# Designing a minibinder for an excinuclease domain

The target is an excinuclease ABC C subunit domain protein from Thermotogaceae.

Target sequence: MKRIKAREIQKKWSPFKEEKIKDVPDVFGVYELADENREIVYIGHGKLKERLSEHFRKKTCPGARFFRYEKTSNKERAEEREKALLKRFEKENKRLPECNKRLG

Starting binder: GEEERAEYRELRREVRAVKARFTAADPEFAALLKKQAEGEGPALDESSLPTEEQRRRLRLLKALQKALRRSYYDPSYDELVRRLAELYRAQ

In silico complex, binder last:
Amino acid sequence: MKRIKAREIQKKWSPFKEEKIKDVPDVFGVYELADENREIVYIGHGKLKERLSEHFRKKTCPGARFFRYEKTSNKERAEEREKALLKRFEKENKRLPECNKRLG
Amino acid sequence: GEEERAEYRELRREVRAVKARFTAADPEFAALLKKQAEGEGPALDESSLPTEEQRRRLRLLKALQKALRRSYYDPSYDELVRRLAELYRAQ
Repeated sequence: MKRIKAREIQKKWSPFKEEKIKDVPDVFGVYELADENREIVYIGHGKLKERLSEHFRKKTCPGARFFRYEKTSNKERAEEREKALLKRFEKENKRLPECNKRLG
Repeated sequence: GEEERAEYRELRREVRAVKARFTAADPEFAALLKKQAEGEGPALDESSLPTEEQRRRLRLLKALQKALRRSYYDPSYDELVRRLAELYRAQ
């Protein structure tokens, strides 16, 4: 029997740059940061523009070169999606994303 | 905070030197890597590259960049990054 995996974030990967982050709506959602090979290094949730801007400005995840996100209707839904994506990543990789280990 | 370990900065420079050597030797490969680094969408697929040398070098760069990323979080990877960068720069 095969377990059904959480659906991936559907948006294409965008370069992790200030001009791209400016287009992000500041609403609740889930997001992923990835390196230049699109390997996920961080999965988080919150107010999307605020969180992505903070990650970029403070270099909290220095390997991050790309991002993608998914809007949710509220904080609780964003938390649920984050947990589901983290669970998927952990099942596939036998670890948390590297930046999640550091930042929690 | 923006305190980055001095060894990590050095390793990053060494990895950049490998990338610079590979791209100087092959302008078409340079253009492909630039599109991957700057363009929206998925990573460059190794199988889409026209030559075996380009495919090999992409694999080497991916491995080296992954090792560098890990060394930021775990300094025990520093020696691996140094050895790989030295080895790959000669290619």

Every structure and every effect on binding described here is predicted by computation rather than measured.

Mutant 1. What happens when the starting binder takes on Gln36Asn, Glu53Ala and Tyr73Arg? Gln36, in helix 2, hydrogen bonds to target Asn37 and Arg38. In helix 3, Glu53 has no lasting contact, while Tyr73 rests against target Glu98, Cys99 and Arg102. Result: predicted affinity increases, and this mutant becomes the incumbent, the design on which further mutations are made. Asn36 concentrates its hydrogen bonds on target Arg38, which also gains one from the backbone of binder Pro42. Arg73 bonds to the backbone of target Thr60 and touches Leu103. A better grip on Arg38 may help, but no single mutation can be credited.

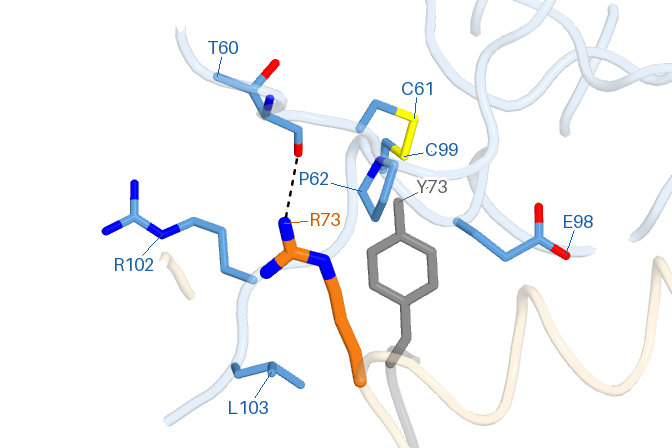
Tyr73Arg near target Thr60, Glu98, Cys99, Arg102 and Leu103, with the old side chain gray, the new one orange and target residues blue. Only one of the repeated predictions is pictured each time, with dashes for its possible hydrogen bonds; a bond that most other predictions lack is treated as absent in the text.

Mutant 2. How does the incumbent respond to Glu2Gln, Leu33Met, Glu40Asp and Arg69Tyr? Glu2 has no regular partner, and Leu33 only grazes target Glu36. The loop residue Glu40 hydrogen bonds to target Ser14, touches Pro15 and pairs with Lys20. Arg69, in helix 3, forms salt bridges with target Asp35 and Glu98. Result: the set is predicted to impair binding and is dropped. Asp40 keeps only the Lys20 bridge, and Tyr69 lies against target Val41, Gly63 and Glu98 with no charge to offer. Either the shorter acid or the missing positive charge could be responsible.

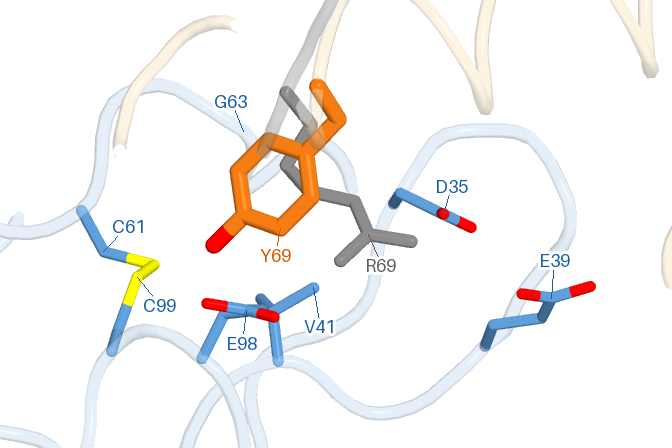
Arg69Tyr among target Asp35, Val41, Gly63 and Glu98.

Mutant 3. What do Glu38Met, Glu40Phe and Lys62Asn do together? Binder Glu38, at the end of helix 2, brushes target Pro15 and Lys17, while Glu40 engages target Ser14, Pro15 and Lys20. Lys62, in helix 3, leans on target Asn37. Result: predicted affinity decreases sharply, and the incumbent stays. No reliable bound structure emerges, so the new contacts are unknown. Phenylalanine cannot reproduce the polar interactions of Glu40, which is one possible cause.

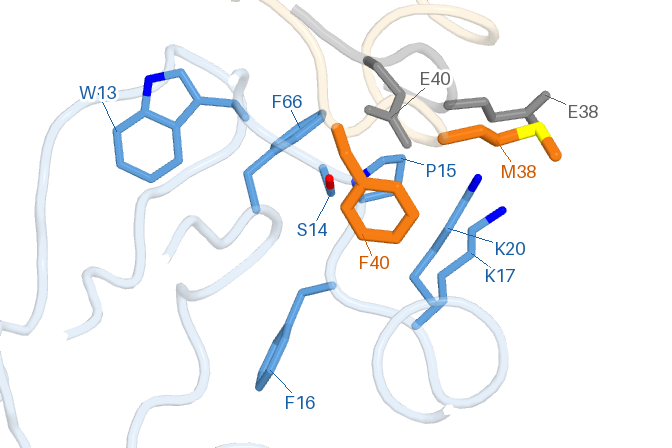
Glu40Phe and Glu38Met, overlaid on the incumbent's pose, near target Ser14, Pro15, Lys17 and Lys20.

Mutant 4. What about Glu2Trp, Ala37His, Glu40Gln and Arg70Asn? Binder Glu2 is free of steady contacts, Ala37 in helix 2 just reaches target Glu36 and Phe66, and Glu40 holds target Ser14 and Lys20. Arg70, in helix 3, bridges to target Glu98 while sitting near the positive Arg95. Result: the combination is predicted to impair binding severely and is discarded. This binder cannot be placed on the target with confidence. Neutralizing positions 40 and 70 may cost important salt bridges, though the other mutations could contribute.

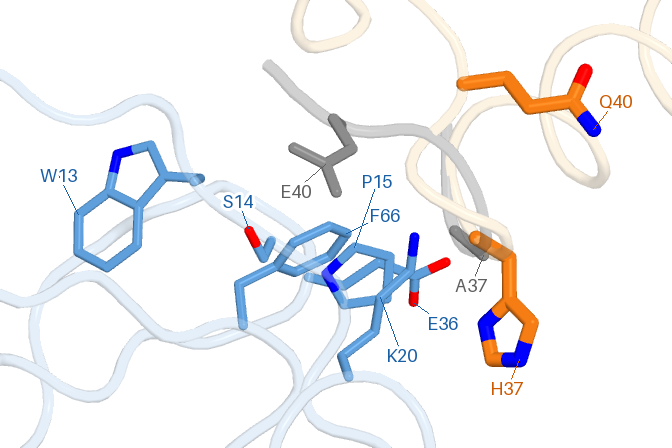
Glu40Gln and Ala37His, overlaid on the incumbent's pose, near target Ser14, Lys20, Glu36 and Phe66.

Mutant 5. What does Lys62Asn do alone? The binder's lysine lies against Asn37, in a target loop. Result: predicted affinity decreases, so Lys62 stays. Asn62 still touches Asn37 and even adds a hydrogen bond to it, so the contacts do not explain the loss. An extra hydrogen bond need not be a net gain, since polar groups give up bonds to water to form it.

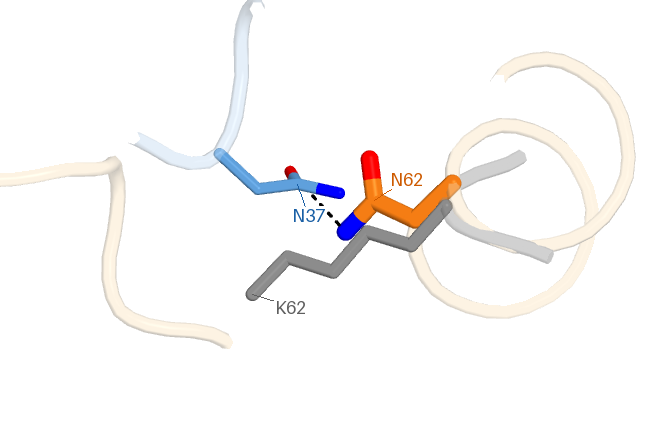
Lys62Asn beside target Asn37.

Mutant 6. What follows from reversing a charge in helix 1 with Arg12Glu? The binder's arginine makes no persistent contact with the target. Result: the mutation is predicted to improve binding and joins the incumbent. Glu12 forms a salt bridge with target Arg65, while binder Gln65 and Arg73 settle against target Glu36 and Glu98, respectively. The likely benefit is that an acid now faces a positive target residue, turning an idle position into a useful one.

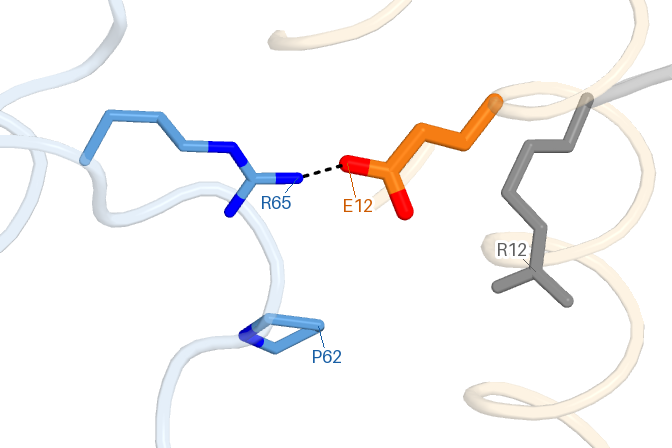
Arg12Glu with target Pro62 and Arg65.

Mutant 7. How do Glu2Ile, Glu4Asp, Gly39Glu and Leu80Glu fare? Of these binder residues, only Gly39 consistently meets the target, through a hydrogen bond from its loop backbone to Arg38. Result: predicted affinity increases, and all four mutations are carried forward. Binder Glu39 keeps the backbone bond, and the other three still have no steady partner. Binder Asn36 gains a hydrogen bond to the backbone of target Glu36. That might reflect a better seated helix 2, but the contacts do not reveal which mutation matters.

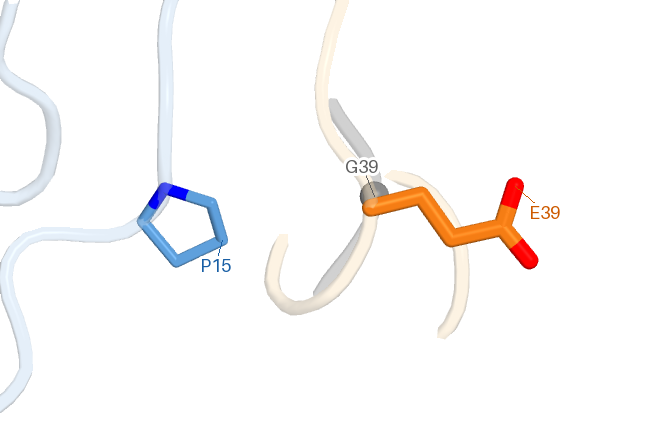
Gly39Glu near target Pro15.

Mutant 8. What is the effect of Lys19Asp? This lysine in the binder's helix 1 forms a salt bridge with target Glu36. Result: there is a large decrease in predicted affinity, and Lys19 is retained. Asp19 finds no stable partner, and binder Glu12 loses its bridge to target Arg65. A new pairing of binder Lys66 with target Glu39 apparently cannot compensate. The acidic Glu36 probably favors a long, positive side chain at position 19.

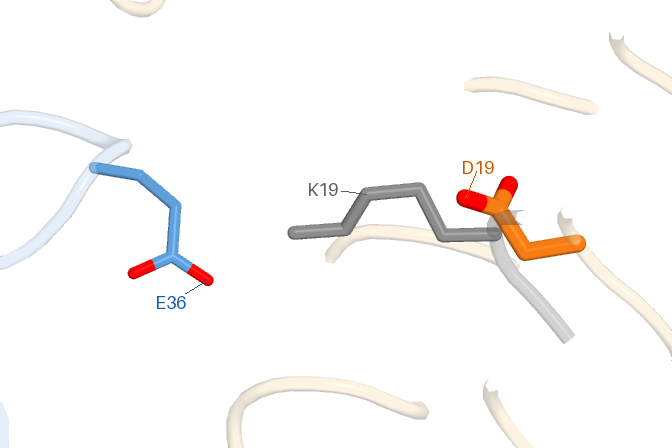
Lys19Asp with target Glu36.

Mutant 9. Where do Gly1Ser, Lys62Leu and Tyr72Leu lead? Binder Gly1 has no lasting contact, and Lys62 touches target Asn37. Tyr72, in helix 3, hydrogen bonds to the backbone of target Thr60 and nestles against Pro62, Glu98 and Cys99. Result: predicted binding is much weaker, and the incumbent stands. The modelled complex is too uncertain to read contacts from. Leucine lacks both the ring and the hydroxyl of tyrosine, a plausible cost, but losing Lys62 may matter too.

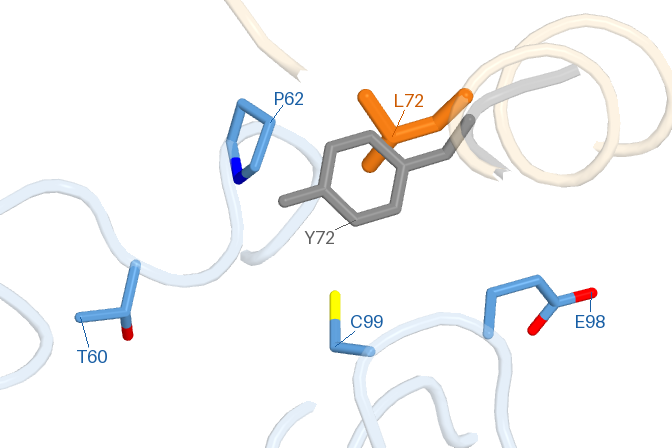
Tyr72Leu, overlaid on the incumbent's pose, among target Thr60, Pro62, Glu98 and Cys99.

Mutant 10. How does Gln65Arg play out? The glutamine, in the binder's helix 3, sits against target Glu36. Result: it is predicted to impair binding greatly and is not kept. The new arginine forms a salt bridge with Glu36, and binder Lys66 gains one with target Glu39. However, binder Lys19 loses Glu36, and binder Glu12 loses target Arg65. The arginine seems to compete with Lys19 for the same acid, loosening helix 1.

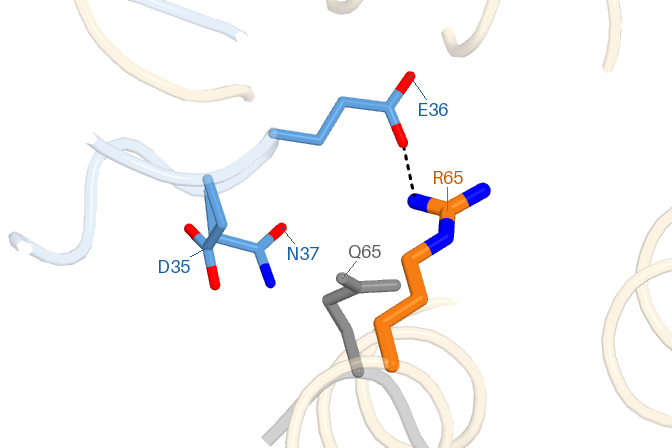
Gln65Arg beside target Asp35, Glu36 and Asn37.

Mutant 11. What does Asn36Trp change? The binder's asparagine hydrogen bonds to the backbone of target Glu36 and holds target Arg38 through both side chain and backbone. Result: predicted affinity decreases steeply, leaving the incumbent in place. Trp36 still bonds to Glu36 and adds packing against target Glu36 and Asn37, but its side chain makes no bond to Arg38. The bridge from binder Glu12 also disappears, although new ones form with target Glu39. Added bulk appears to be a poor substitute for a well placed amide.

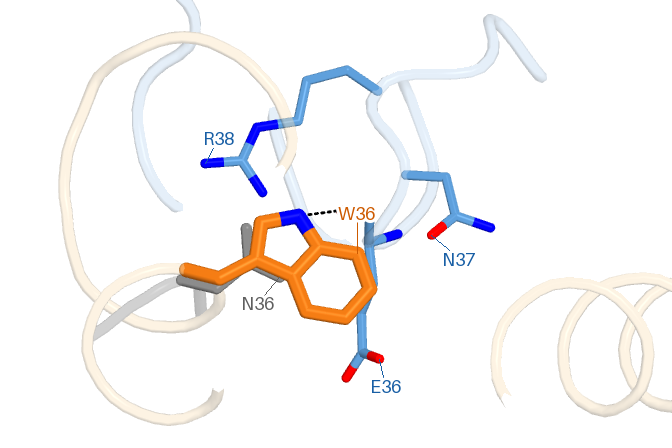
Asn36Trp with target Glu36, Asn37 and Arg38.

Mutant 12. What comes of Pro42Glu, Arg69Ile, Arg70Gln and Arg73Leu? The backbone of binder Pro42 bonds to target Arg38. All three arginines engage target Glu98, Arg69 and Arg70 by salt bridges and Arg73 by a hydrogen bond to its backbone, and Arg69 also pairs with target Asp35. Result: a large loss of affinity is predicted, and none of the mutations is adopted. Glu42 preserves the backbone bond. Ile69 and Gln70 offer only packing, and Leu73 shifts to target Lys101 and Arg102. Removing positive charge opposite these acids is the likeliest cause, though the mutations are not separated here.

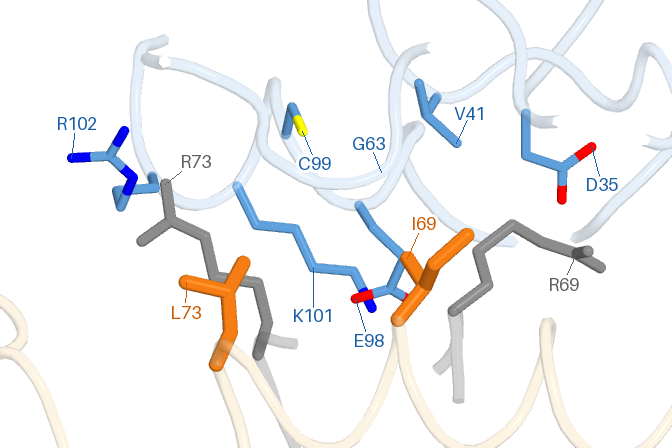
Arg69Ile and Arg73Leu near target Asp35, Val41, Glu98, Lys101 and Arg102.

Mutant 13. And Arg69Glu on its own? Binder Arg69 bridges target Asp35 and Glu98, touches target Glu39 and Val41, and lies close to the similarly charged Arg95. Result: the reversal is predicted to impair binding strongly, so the arginine remains. Both salt bridges vanish, and Glu69 sits against the negative Asp35. Attraction to the two acids probably outweighs any repulsion that arginine feels from Arg95.

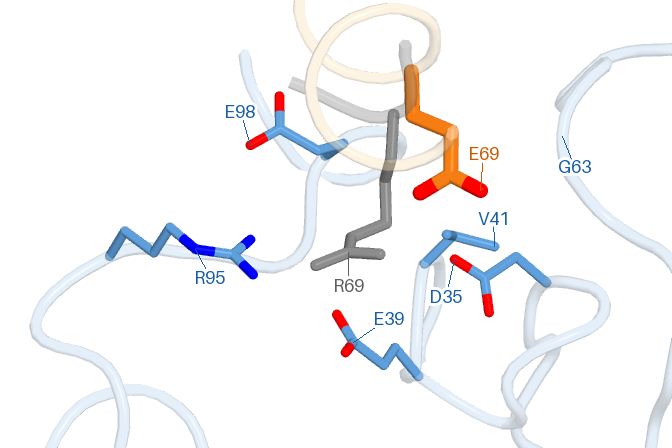
Arg69Glu among target Asp35, Glu39, Val41, Arg95 and Glu98.

Mutant 14. How does the binder take Ala17Glu, Lys62Arg, Tyr72Arg and Ser76Lys? Ala17 and Ser76 have no regular partners, Lys62 meets target Asn37, and Tyr72 spans target Thr60, Pro62, Glu98 and Cys99. Result: predicted affinity decreases by a wide margin, and the incumbent holds. Arg62 adds a hydrogen bond to Asn37, but Arg72 keeps only Pro62, and binder Glu12 loses its salt bridge. As in mutant 9, the missing tyrosine is a reasonable suspect, yet both mutants also alter position 62.

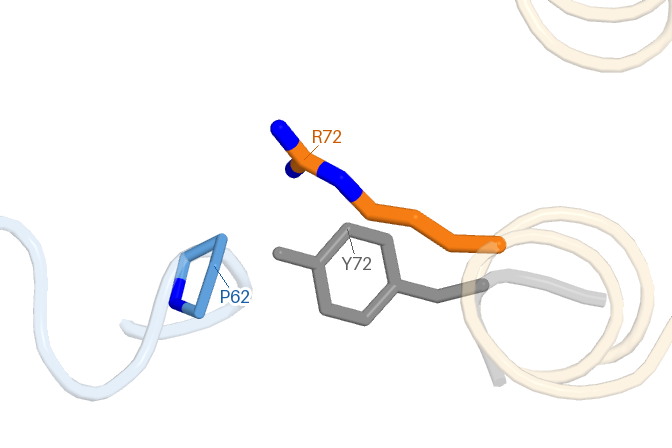
Tyr72Arg beside target Pro62, with the incumbent overlaid on the mutant's pose.

Mutant 15. What does a larger side chain do in Ala37Leu? The binder's alanine now only skims target Pro15 and Phe66. Result: predicted affinity is essentially unchanged, and the incumbent keeps Ala37. Leu37 rests on target Glu36, while binder Arg73 and Pro75 pick up contact with target Leu103. There seems to be room for leucine here, but little reward for filling it.

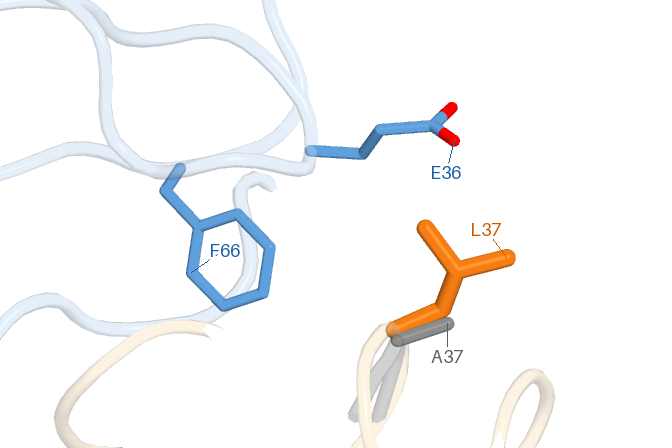
Ala37Leu near target Glu36 and Phe66.

Mutant 16. How does Asn36Met compare with the incumbent? Binder Asn36 ties into the target's Glu36 backbone and Arg38 through hydrogen bonds. Result: methionine is predicted to impair binding heavily and is rejected. Met36 retains only its backbone bond to Arg38, and binder Glu12 again parts from target Arg65. Together with the tryptophan mutant, this suggests that the side-chain hydrogen bond to Arg38 is an important part of what asparagine provides.

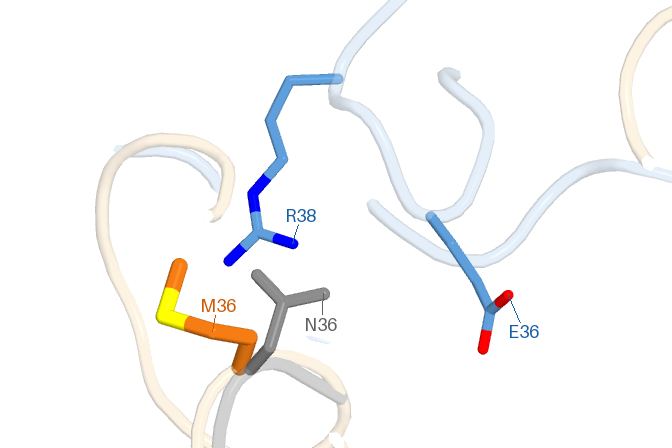
Asn36Met with target Glu36 and Arg38.

The best design overall is mutant 7, predicted to bind far better than the start, with a confidently modelled interface. It carries Glu2Ile, Glu4Asp, Arg12Glu, Gln36Asn, Gly39Glu, Glu53Ala, Tyr73Arg and Leu80Glu.

Final binder: GIEDRAEYRELEREVRAVKARFTAADPEFAALLKKNAEEEGPALDESSLPTEAQRRRLRLLKALQKALRRSYRDPSYDEEVRRLAELYRAQ

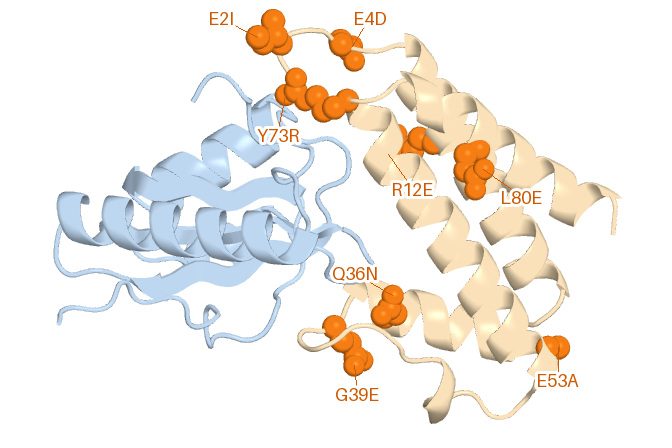
The final complex, with the target pale blue, the binder pale orange and side chains that differ from the start as orange spheres.

For this target, the predictions favor charges matched site by site. Single mutations support an acid at binder position 12 facing target Arg65, a lysine at 19 facing target Glu36, and an arginine at 69 between target Asp35 and Glu98. They also favor a compact amide at 36, which joins the backbone of the following binder loop in holding target Arg38, and lysine over asparagine at 62. Binder Glu40, Arg70, Tyr72 and Arg73 look worth keeping as well, although that evidence comes only from combined mutations.

The predictions disfavor large hydrophobic residues at binder position 36, charge reversals at 19 or 69, and an arginine at 65, where it may take the partner of Lys19. The designs they favor add interactions while preserving the existing polar network, so a new contact is best weighed against whatever it displaces.